Scientist: The target is the mitochondrial splicing suppressor 51-like C-terminal domain-containing protein from Saprolegniaceae.

Target sequence: MWQQPPTTWDDFSRWAAPVLKETAPIEELSYAHSRSMTILKALERAKLLSTPGVQHKKHKTTVAPTKKKLVLHIVGADQREGTSVPATLKVFEVLLAAFGSAGQPDHGYEELVLVLIGPNVEQRLHGTASTSAIPGSDKSVCVVYASELWSEHLAGPMYLSPSAIFCFNAGVWGYDEWLPTFALMMTEEPKTPIVITSYNALEAIDDADCLDDLEMAFVWRWRHEVNAFWCLTQRATQHTLPDRVLNENQSWQCIAATPH

Starting nanobody, numbered sequentially along the chain: QVQLVESGGGLVQAGGSLRLSCAASGYTIDNSPFGWFRQAPGKEREGVAAMSSSGKRTLYADSVKGRFTISRDKGKNTVYLQMDSLKPEDTATYYCAASTDGRSLGFFDQWGQGTQVTVSS

Computed backbone of the complex, before any changes:
């Protein structure tokens, strides 16, 4: 599962069959699993599906090996990423199952860390970390909740350097206070890919134009494009601008301070 | 408590101008995107113009580009819609709205009561 992600929603049901027992309309599956699949495909594209060059040292040390963690920041998280540990594990269930699956070769990570960061994160969970065994695997998942700005989390005691940052449906154009946050992320974590999704192609273009106003050097790891794992169900809203339908994660793009 | 109050609507001849105002209270206009929407009788509500939280970015519906201008005055905590070269098809109830949930521009959760604009031929 982890080493061979599907390419489209058409392939998803067969790929997810070991985890998902039910059959459902593809629109419903896309609503439930777009976040997991967006993460998995971004990690594949960023070459983060495996640890860098795992070598077995021939000599033994007196120090226990450090657990190899894949740390993901989900910035701007809210109720859609879950308001409890069980709800969050449910949102990301296919990602967790893929991470824990017996892959050949083994990806070399021992723990997946999901750090949910943002002022709309469930406040009663702020500052908590919960570790669970992934069913049928020797791997674990840790969920961290931070009801705070990314800048506040960076300055706090629970900060873990991310392997990748995800900003789902960030609305950068409309919430241009994102720009100081992206500048800080790229200053403090220059190699870390920052994946930004949008509700539609026009919003992704507007977000990209806004990002071009950043007063620092950075690179596009990829330009805005359709995300193959977009949510096929339109988000219910009273009103949109003309030609701006709302499908979660419809478009995506990736920035970082460096090419690598 | 967030409140948005529109004013400045009325009757105007085709080719004329109006300036709509949206006074905000219980909320600072710097903190979210703002939009203007309209609804003509028997039609769905449609987006007309939007502005980013900083005011540096604006969007317009194609039907109003070059004729309408969204702006704001932070000192008065007020957002404006300048409507020039008005046409009979601009006749509608106009609403201001704010997106206060920290999400994209297309999701507005705070609404005014609306102001009527009527453009006579």

Colleague: All structures and binding effects here are computed, not measured.

Scientist: Is the mutant with D101P and R103G, both in CDR3, a better binder than the starting design?

Colleague: No, they're predicted to be on par, so the start remains the parent. It has no reliable docked position to compare with. In the mutant, Pro101 grazes target Asn120, and the Gly103 backbone hydrogen-bonds to target Tyr175.

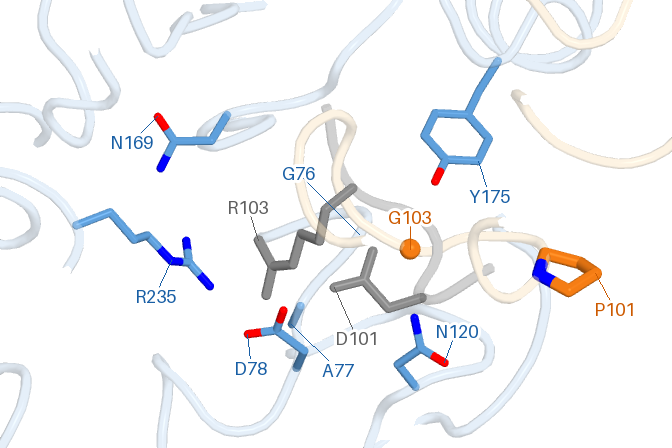
D101P and R103G near target Asn120 and Tyr175, with old side chains gray, new ones orange and target residues blue. The close-ups each come from a single predicted structure, whose polar contacts are dashed; a bond that most other predictions lack is treated as absent in the text.

Scientist: True or false: R57V, in CDR2, binds less tightly than the parent.

Colleague: True, as modelled. A long, positive side chain becomes short and hydrophobic, but neither design docks convincingly, so contacts can't explain the loss.

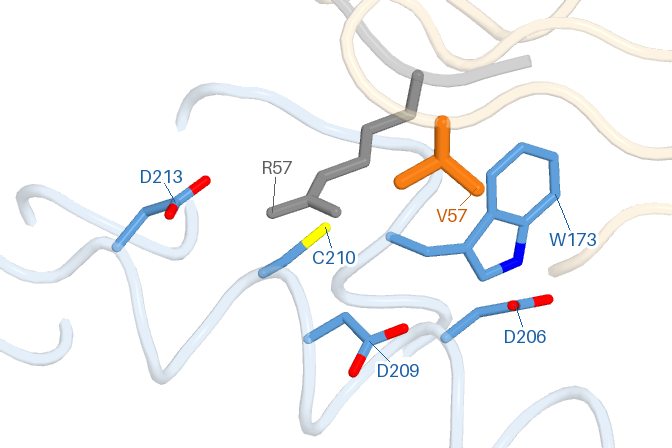
R57V with target Trp173, Cys210 and Asp213.

Scientist: Is binding better after R57S, or not?

Colleague: It's predicted to be worse, again with no dependable pose. Since polar serine and hydrophobic valine both lose, arginine's reach or charge may matter. The parent keeps Arg57.

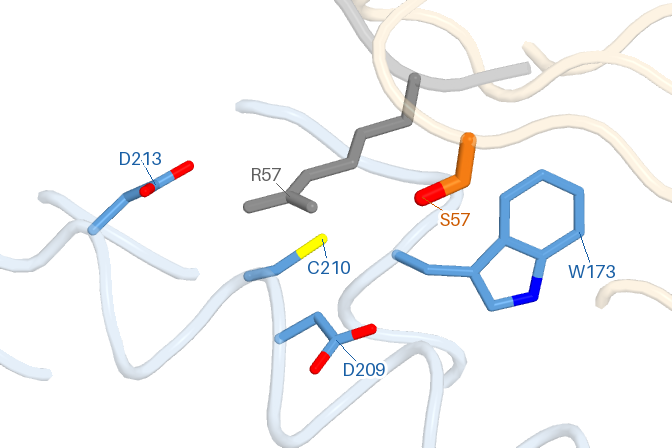
R57S with target Trp173, Cys210 and Asp213.

Scientist: Would D101P alone strengthen the grip?

Colleague: Yes, it strengthens predicted binding and becomes the parent. A credible pose emerges, though Pro101 only brushes target Asn120 and Tyr175. Proline restricts the backbone, so it may help by shaping CDR3. R103G apparently cancelled this benefit earlier.

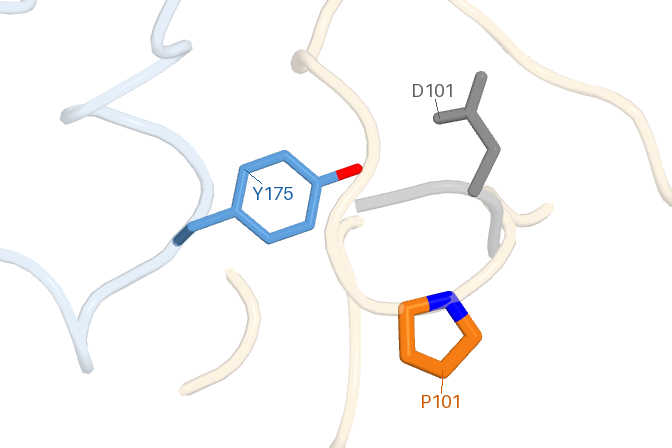
D101P near target Tyr175, with the old binder laid onto the new pose.

Scientist: Is the mutant with S53N in CDR2 and L105I in CDR3 a better binder?

Colleague: No, it's a poorer one in the predictions, and is dropped. The parent's Ser53 hydrogen-bonds to the backbone of target Gly174 and Asp176, while Leu105 rests against target Trp173 and Gly174. The mutant has no trustworthy pose, and neither substitution can be singled out.

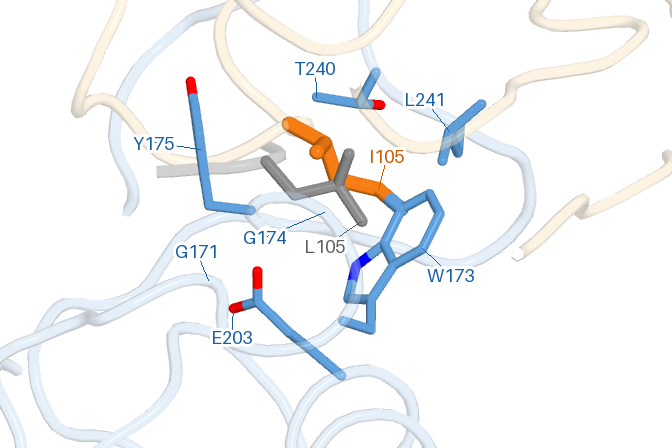
L105I with target Trp173, Gly174 and Tyr175.

Scientist: True or false: F107P, in CDR3, binds less tightly.

Colleague: True, by prediction, so Phe107 stays. It lies against target Arg235, and with proline the docking becomes uncertain. Losing the aromatic surface or constraining the backbone here could be responsible.

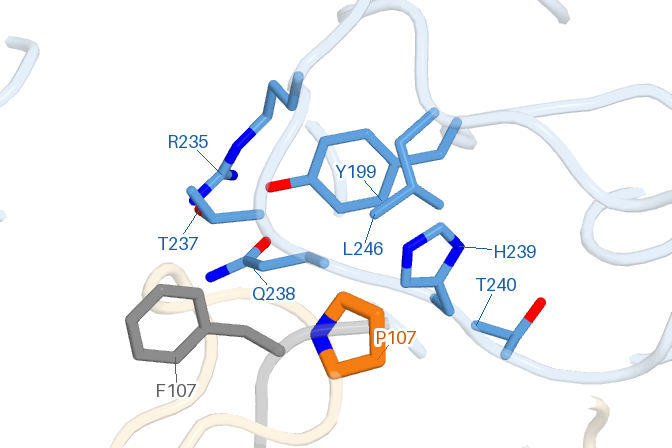
F107P with target Tyr199, Arg235 and Leu246.

Scientist: Is binding better after S52N in CDR2, plus L105I and G106D in CDR3?

Colleague: Better, the models say, and this becomes the parent. Ser52 simply touches target Gly174, whereas Asn52 adds hydrogen bonds to target Asp176 and the Trp173 backbone. Ile105 still contacts that tryptophan. Gly106 makes little contact, but Asp106 forms a salt bridge with target Arg244 and a hydrogen bond to Asn200, despite the nearby negative Glu203.

The pose also shifts: the binder's Arg45 and Gly47 make backbone bonds with target Thr240, and Ser104 trades its bond to target Tyr175 for one to Glu203. The new polar pairings plausibly help, but no substitution is isolated.

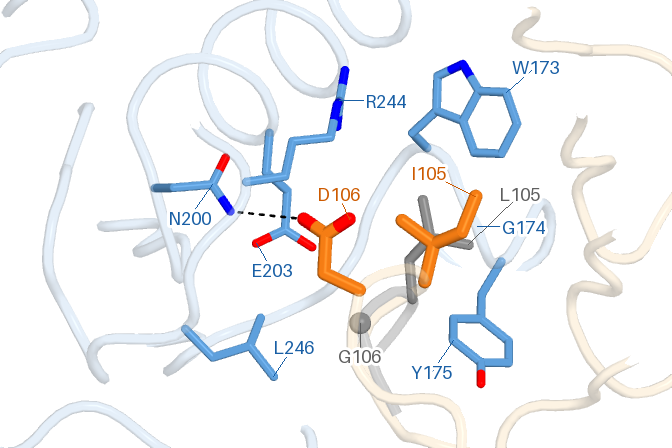
G106D and L105I with target Trp173, Asn200, Glu203 and Arg244.

Scientist: Would S53L and S54G in CDR2, with R103N in CDR3, strengthen the grip?

Colleague: No, the predicted grip is far weaker, and the parent stands. Ser53 hydrogen-bonds to target Gly174, Ser54 to Asp176, and the Arg103 backbone to Tyr175. The mutant finds no reliable pose. Removing both hydroxyls beside a polar target patch may be costly, though R103N could contribute.

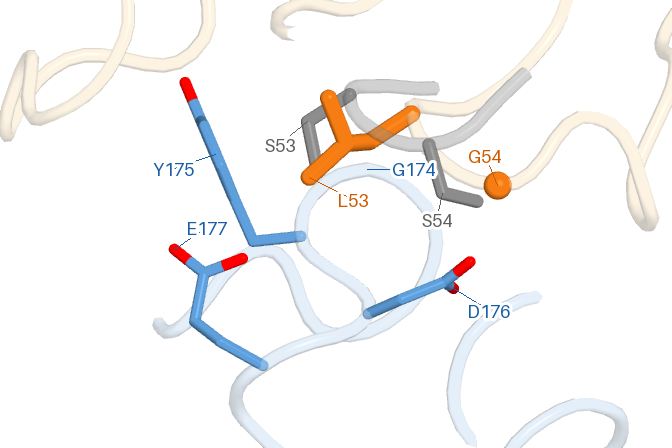
S53L and S54G with target Gly174, Tyr175 and Asp176.

Scientist: Is the S104K mutant, changed in CDR3, a better binder?

Colleague: No, it's computed to be poorer, so Ser104 stays. Serine sits against target Tyr199 and hydrogen-bonds to Glu203. Lysine might seem a natural partner for that glutamate, but the pose shifts and it only skims other target residues, including Asp78 and Tyr175. Bonds to target Thr240 and Asn200 are also lost. Lysine is probably too long here.

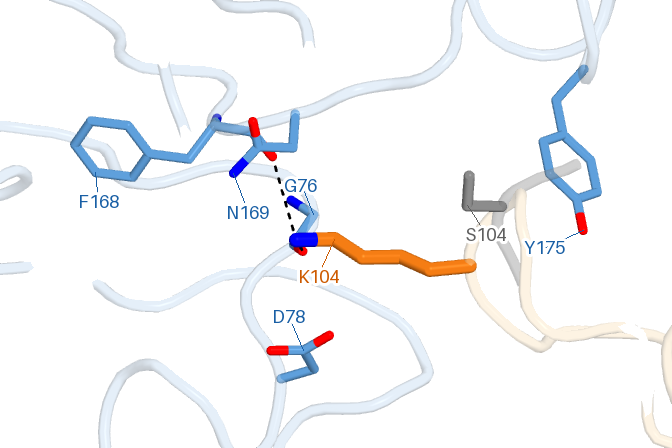
S104K near target Asp78 and Tyr175, with the old binder laid onto the new pose.

Scientist: True or false: the mutant with K56I in CDR2 and T100D in CDR3 binds less tightly.

Colleague: True, as predicted, and neither is kept. Binder position 56 grazes target Asp176 either way, and position 100 retains its backbone bond to target Tyr175. The contacts don't explain the loss.

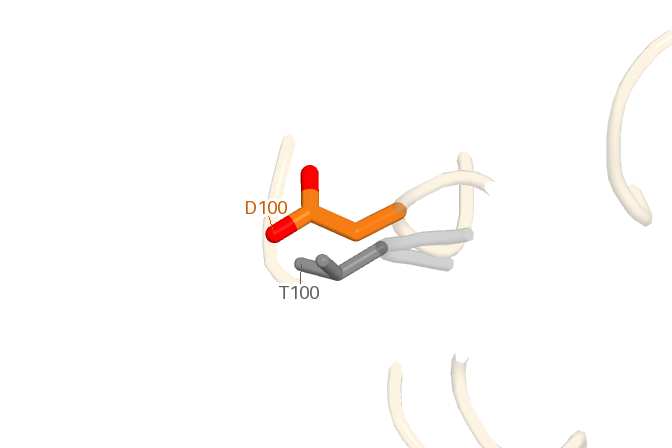
T100D, with no target residue close enough to be drawn.

Scientist: Is binding better after S99M and I105Y, both in CDR3, or not?

Colleague: It's predicted to be much worse, so the parent is unchanged. Ser99 lightly touches target Tyr175 and Ile105 leans on target Trp173, whereas the mutant can't be placed with confidence. Both replacements are bulkier, so crowding by either is plausible.

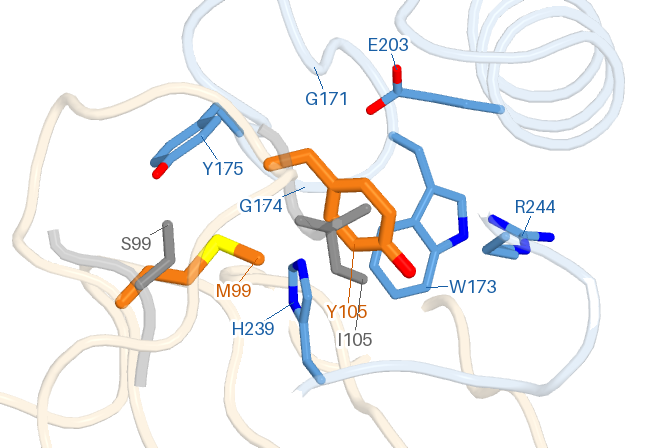
I105Y and S99M with target Trp173, Gly174 and Tyr175.

Scientist: Would S53N alone strengthen the grip?

Colleague: Yes, modelled binding strengthens, making this the parent. Asn53 keeps serine's backbone pairing with target Gly174 and its contact with Tyr175. Its longer amide side chain bonds to target Glu177 and the Asp176 backbone, which may explain the gain. The binder's Arg103 also moves its bonding from target Tyr175 to Gly76 and Gly171. S53N and L105I lose together in an earlier parent, so their surroundings evidently matter.

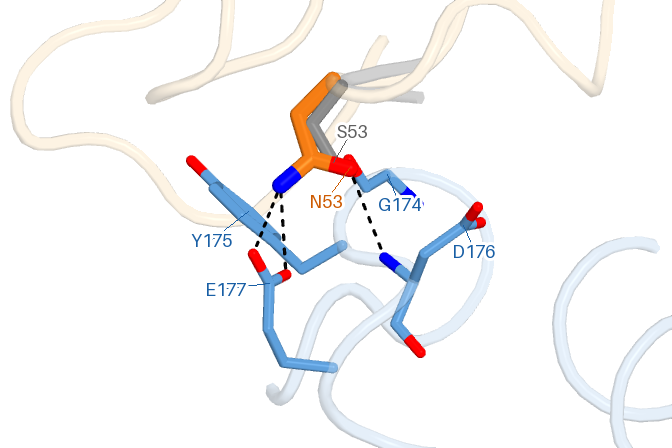
S53N with target Gly174, Tyr175, Asp176 and Glu177.

Scientist: Is the mutant with the reversions N53S and D106G a better binder?

Colleague: No, it's expected to be far poorer, and is set aside. Ser53 still bonds to target Gly174 and Glu177, but loses the Asp176 bond. Gly106 gives up the salt bridge to target Arg244 and the bond to Asn200, and framework bonds to target Thr240 disappear. Reversing S53N presumably costs something, and leaving Arg244 without its acidic partner may add to that.

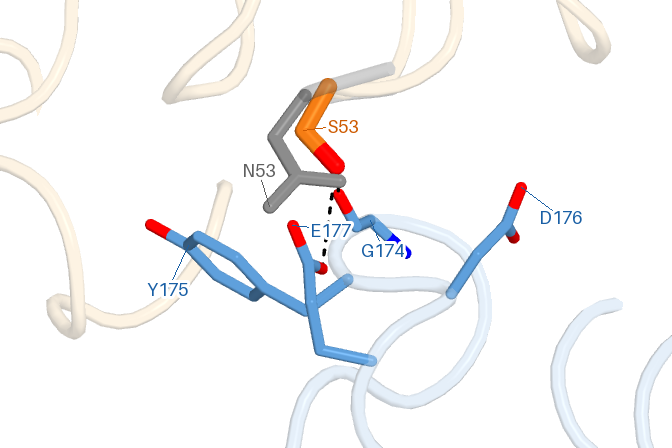
N53S with target Gly174, Asp176 and Glu177.

Scientist: True or false: combining N52S, N53S and D106S makes it bind less tightly.

Colleague: True, far less tightly by prediction, so the parent stays. Ser52 loses asparagine's hydrogen bonds to target Trp173 and Asp176, and Ser53 loses the one to Glu177. Ser106 touches target Leu246 but makes no bond to Arg244 or Asn200. Serine seems unable to reproduce this network, though the blame can't be divided.

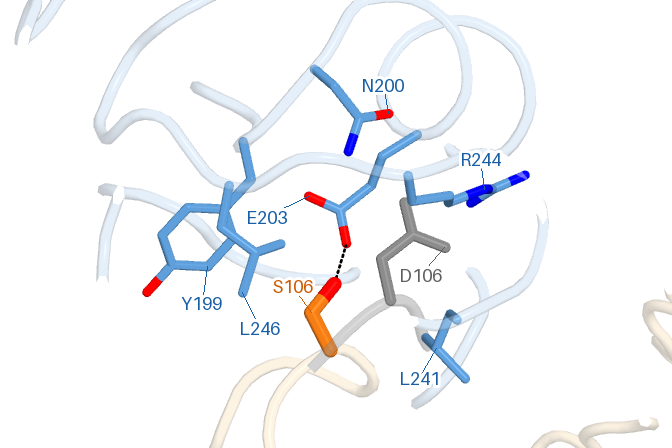
D106S with target Asn200, Arg244 and Leu246.

Scientist: Is binding better after N31S in CDR1 and T58S in CDR2, or not?

Colleague: Not better; predicted binding is about the same, and the parent is retained. Before and after, binder position 31 just grazes target Tyr175, and position 58 grazes Trp173. The binder's Arg103 swings back to target Tyr175 with no evident net effect.

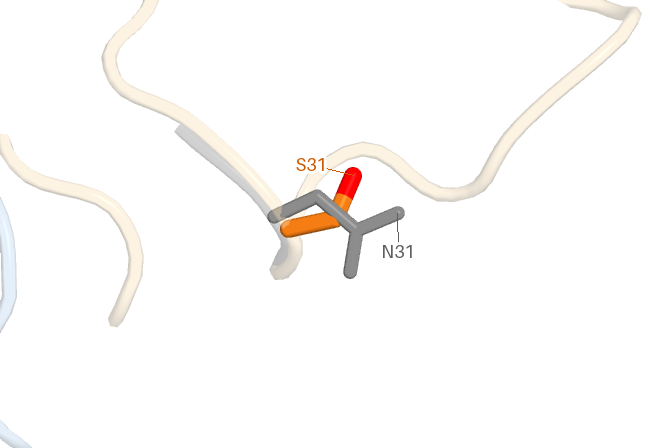
N31S, with no target residue close enough to be drawn.

Scientist: Would A50D in CDR2, with D106Q in CDR3, strengthen the grip?

Colleague: Yes, it strengthens predicted binding, and both are carried forward. Ala50 hardly reaches target Trp173, whereas Asp50 sits against it and takes over the salt bridge to target Arg244 from Asp106. Neutral Gln106 contacts target Glu203 and Leu246, and its backbone bonds to His239, while framework bonds to target Thr240 are lost. Moving the acid may satisfy Arg244 while easing repulsion from Glu203, but neither substitution is seen alone.

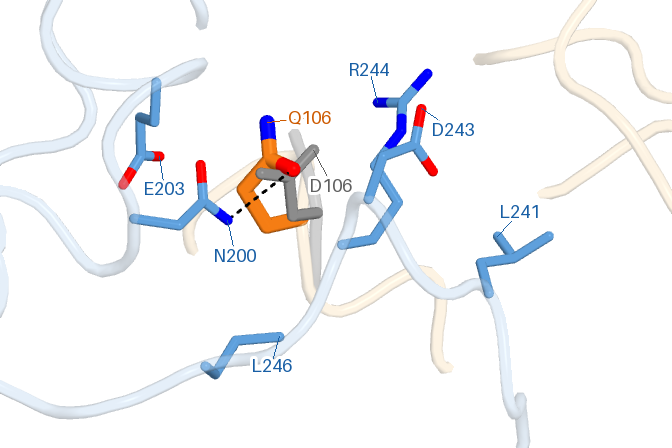
D106Q with target Glu203, Arg244 and Leu246.

Scientist: Which design is best overall?

Colleague: That last mutant, carrying A50D, S52N, S53N, D101P, L105I and D106Q. It has a confidently modelled interface and is predicted to bind far better than the start.

Final sequence: QVQLVESGGGLVQAGGSLRLSCAASGYTIDNSPFGWFRQAPGKEREGVADMNNSGKRTLYADSVKGRFTISRDKGKNTVYLQMDSLKPEDTATYYCAASTPGRSIQFFDQWGQGTQVTVSS

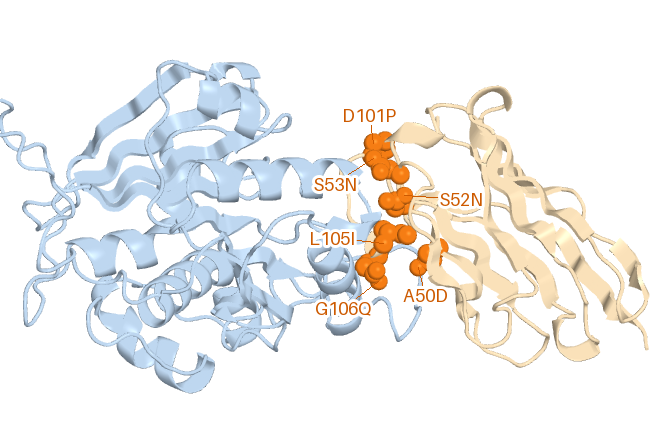
The whole final complex, target pale blue and binder pale orange, with side chains that differ from the start as orange spheres.

Scientist: What does this target want from a binder?

Colleague: The predictions favor small polar CDR2 side chains along target Trp173 to Glu177: asparagine at binder positions 52 and 53, and serine at 54. They favor an acid facing target Arg244, best supplied here by Asp50 alongside a neutral Gln106. Arg57 ends up in a salt bridge with target Asp213, which may be why replacing it loses.

In CDR3, they favor proline at 101, serine at 104 for target Glu203, an aliphatic side chain at 105 against target Trp173, and phenylalanine at 107 against target Tyr199, Arg235 and Leu246. The binder's framework residues Phe37, Arg45 and Trp111 cover target Leu241.

They disfavor valine or serine at 57, lysine at 104 and proline at 107. On the evidence of combined substitutions only, also avoid glycine at 103, enlarging 99 and 105 together, stripping the polar groups from 53 and 54, and removing the acidic partner of target Arg244 without a replacement.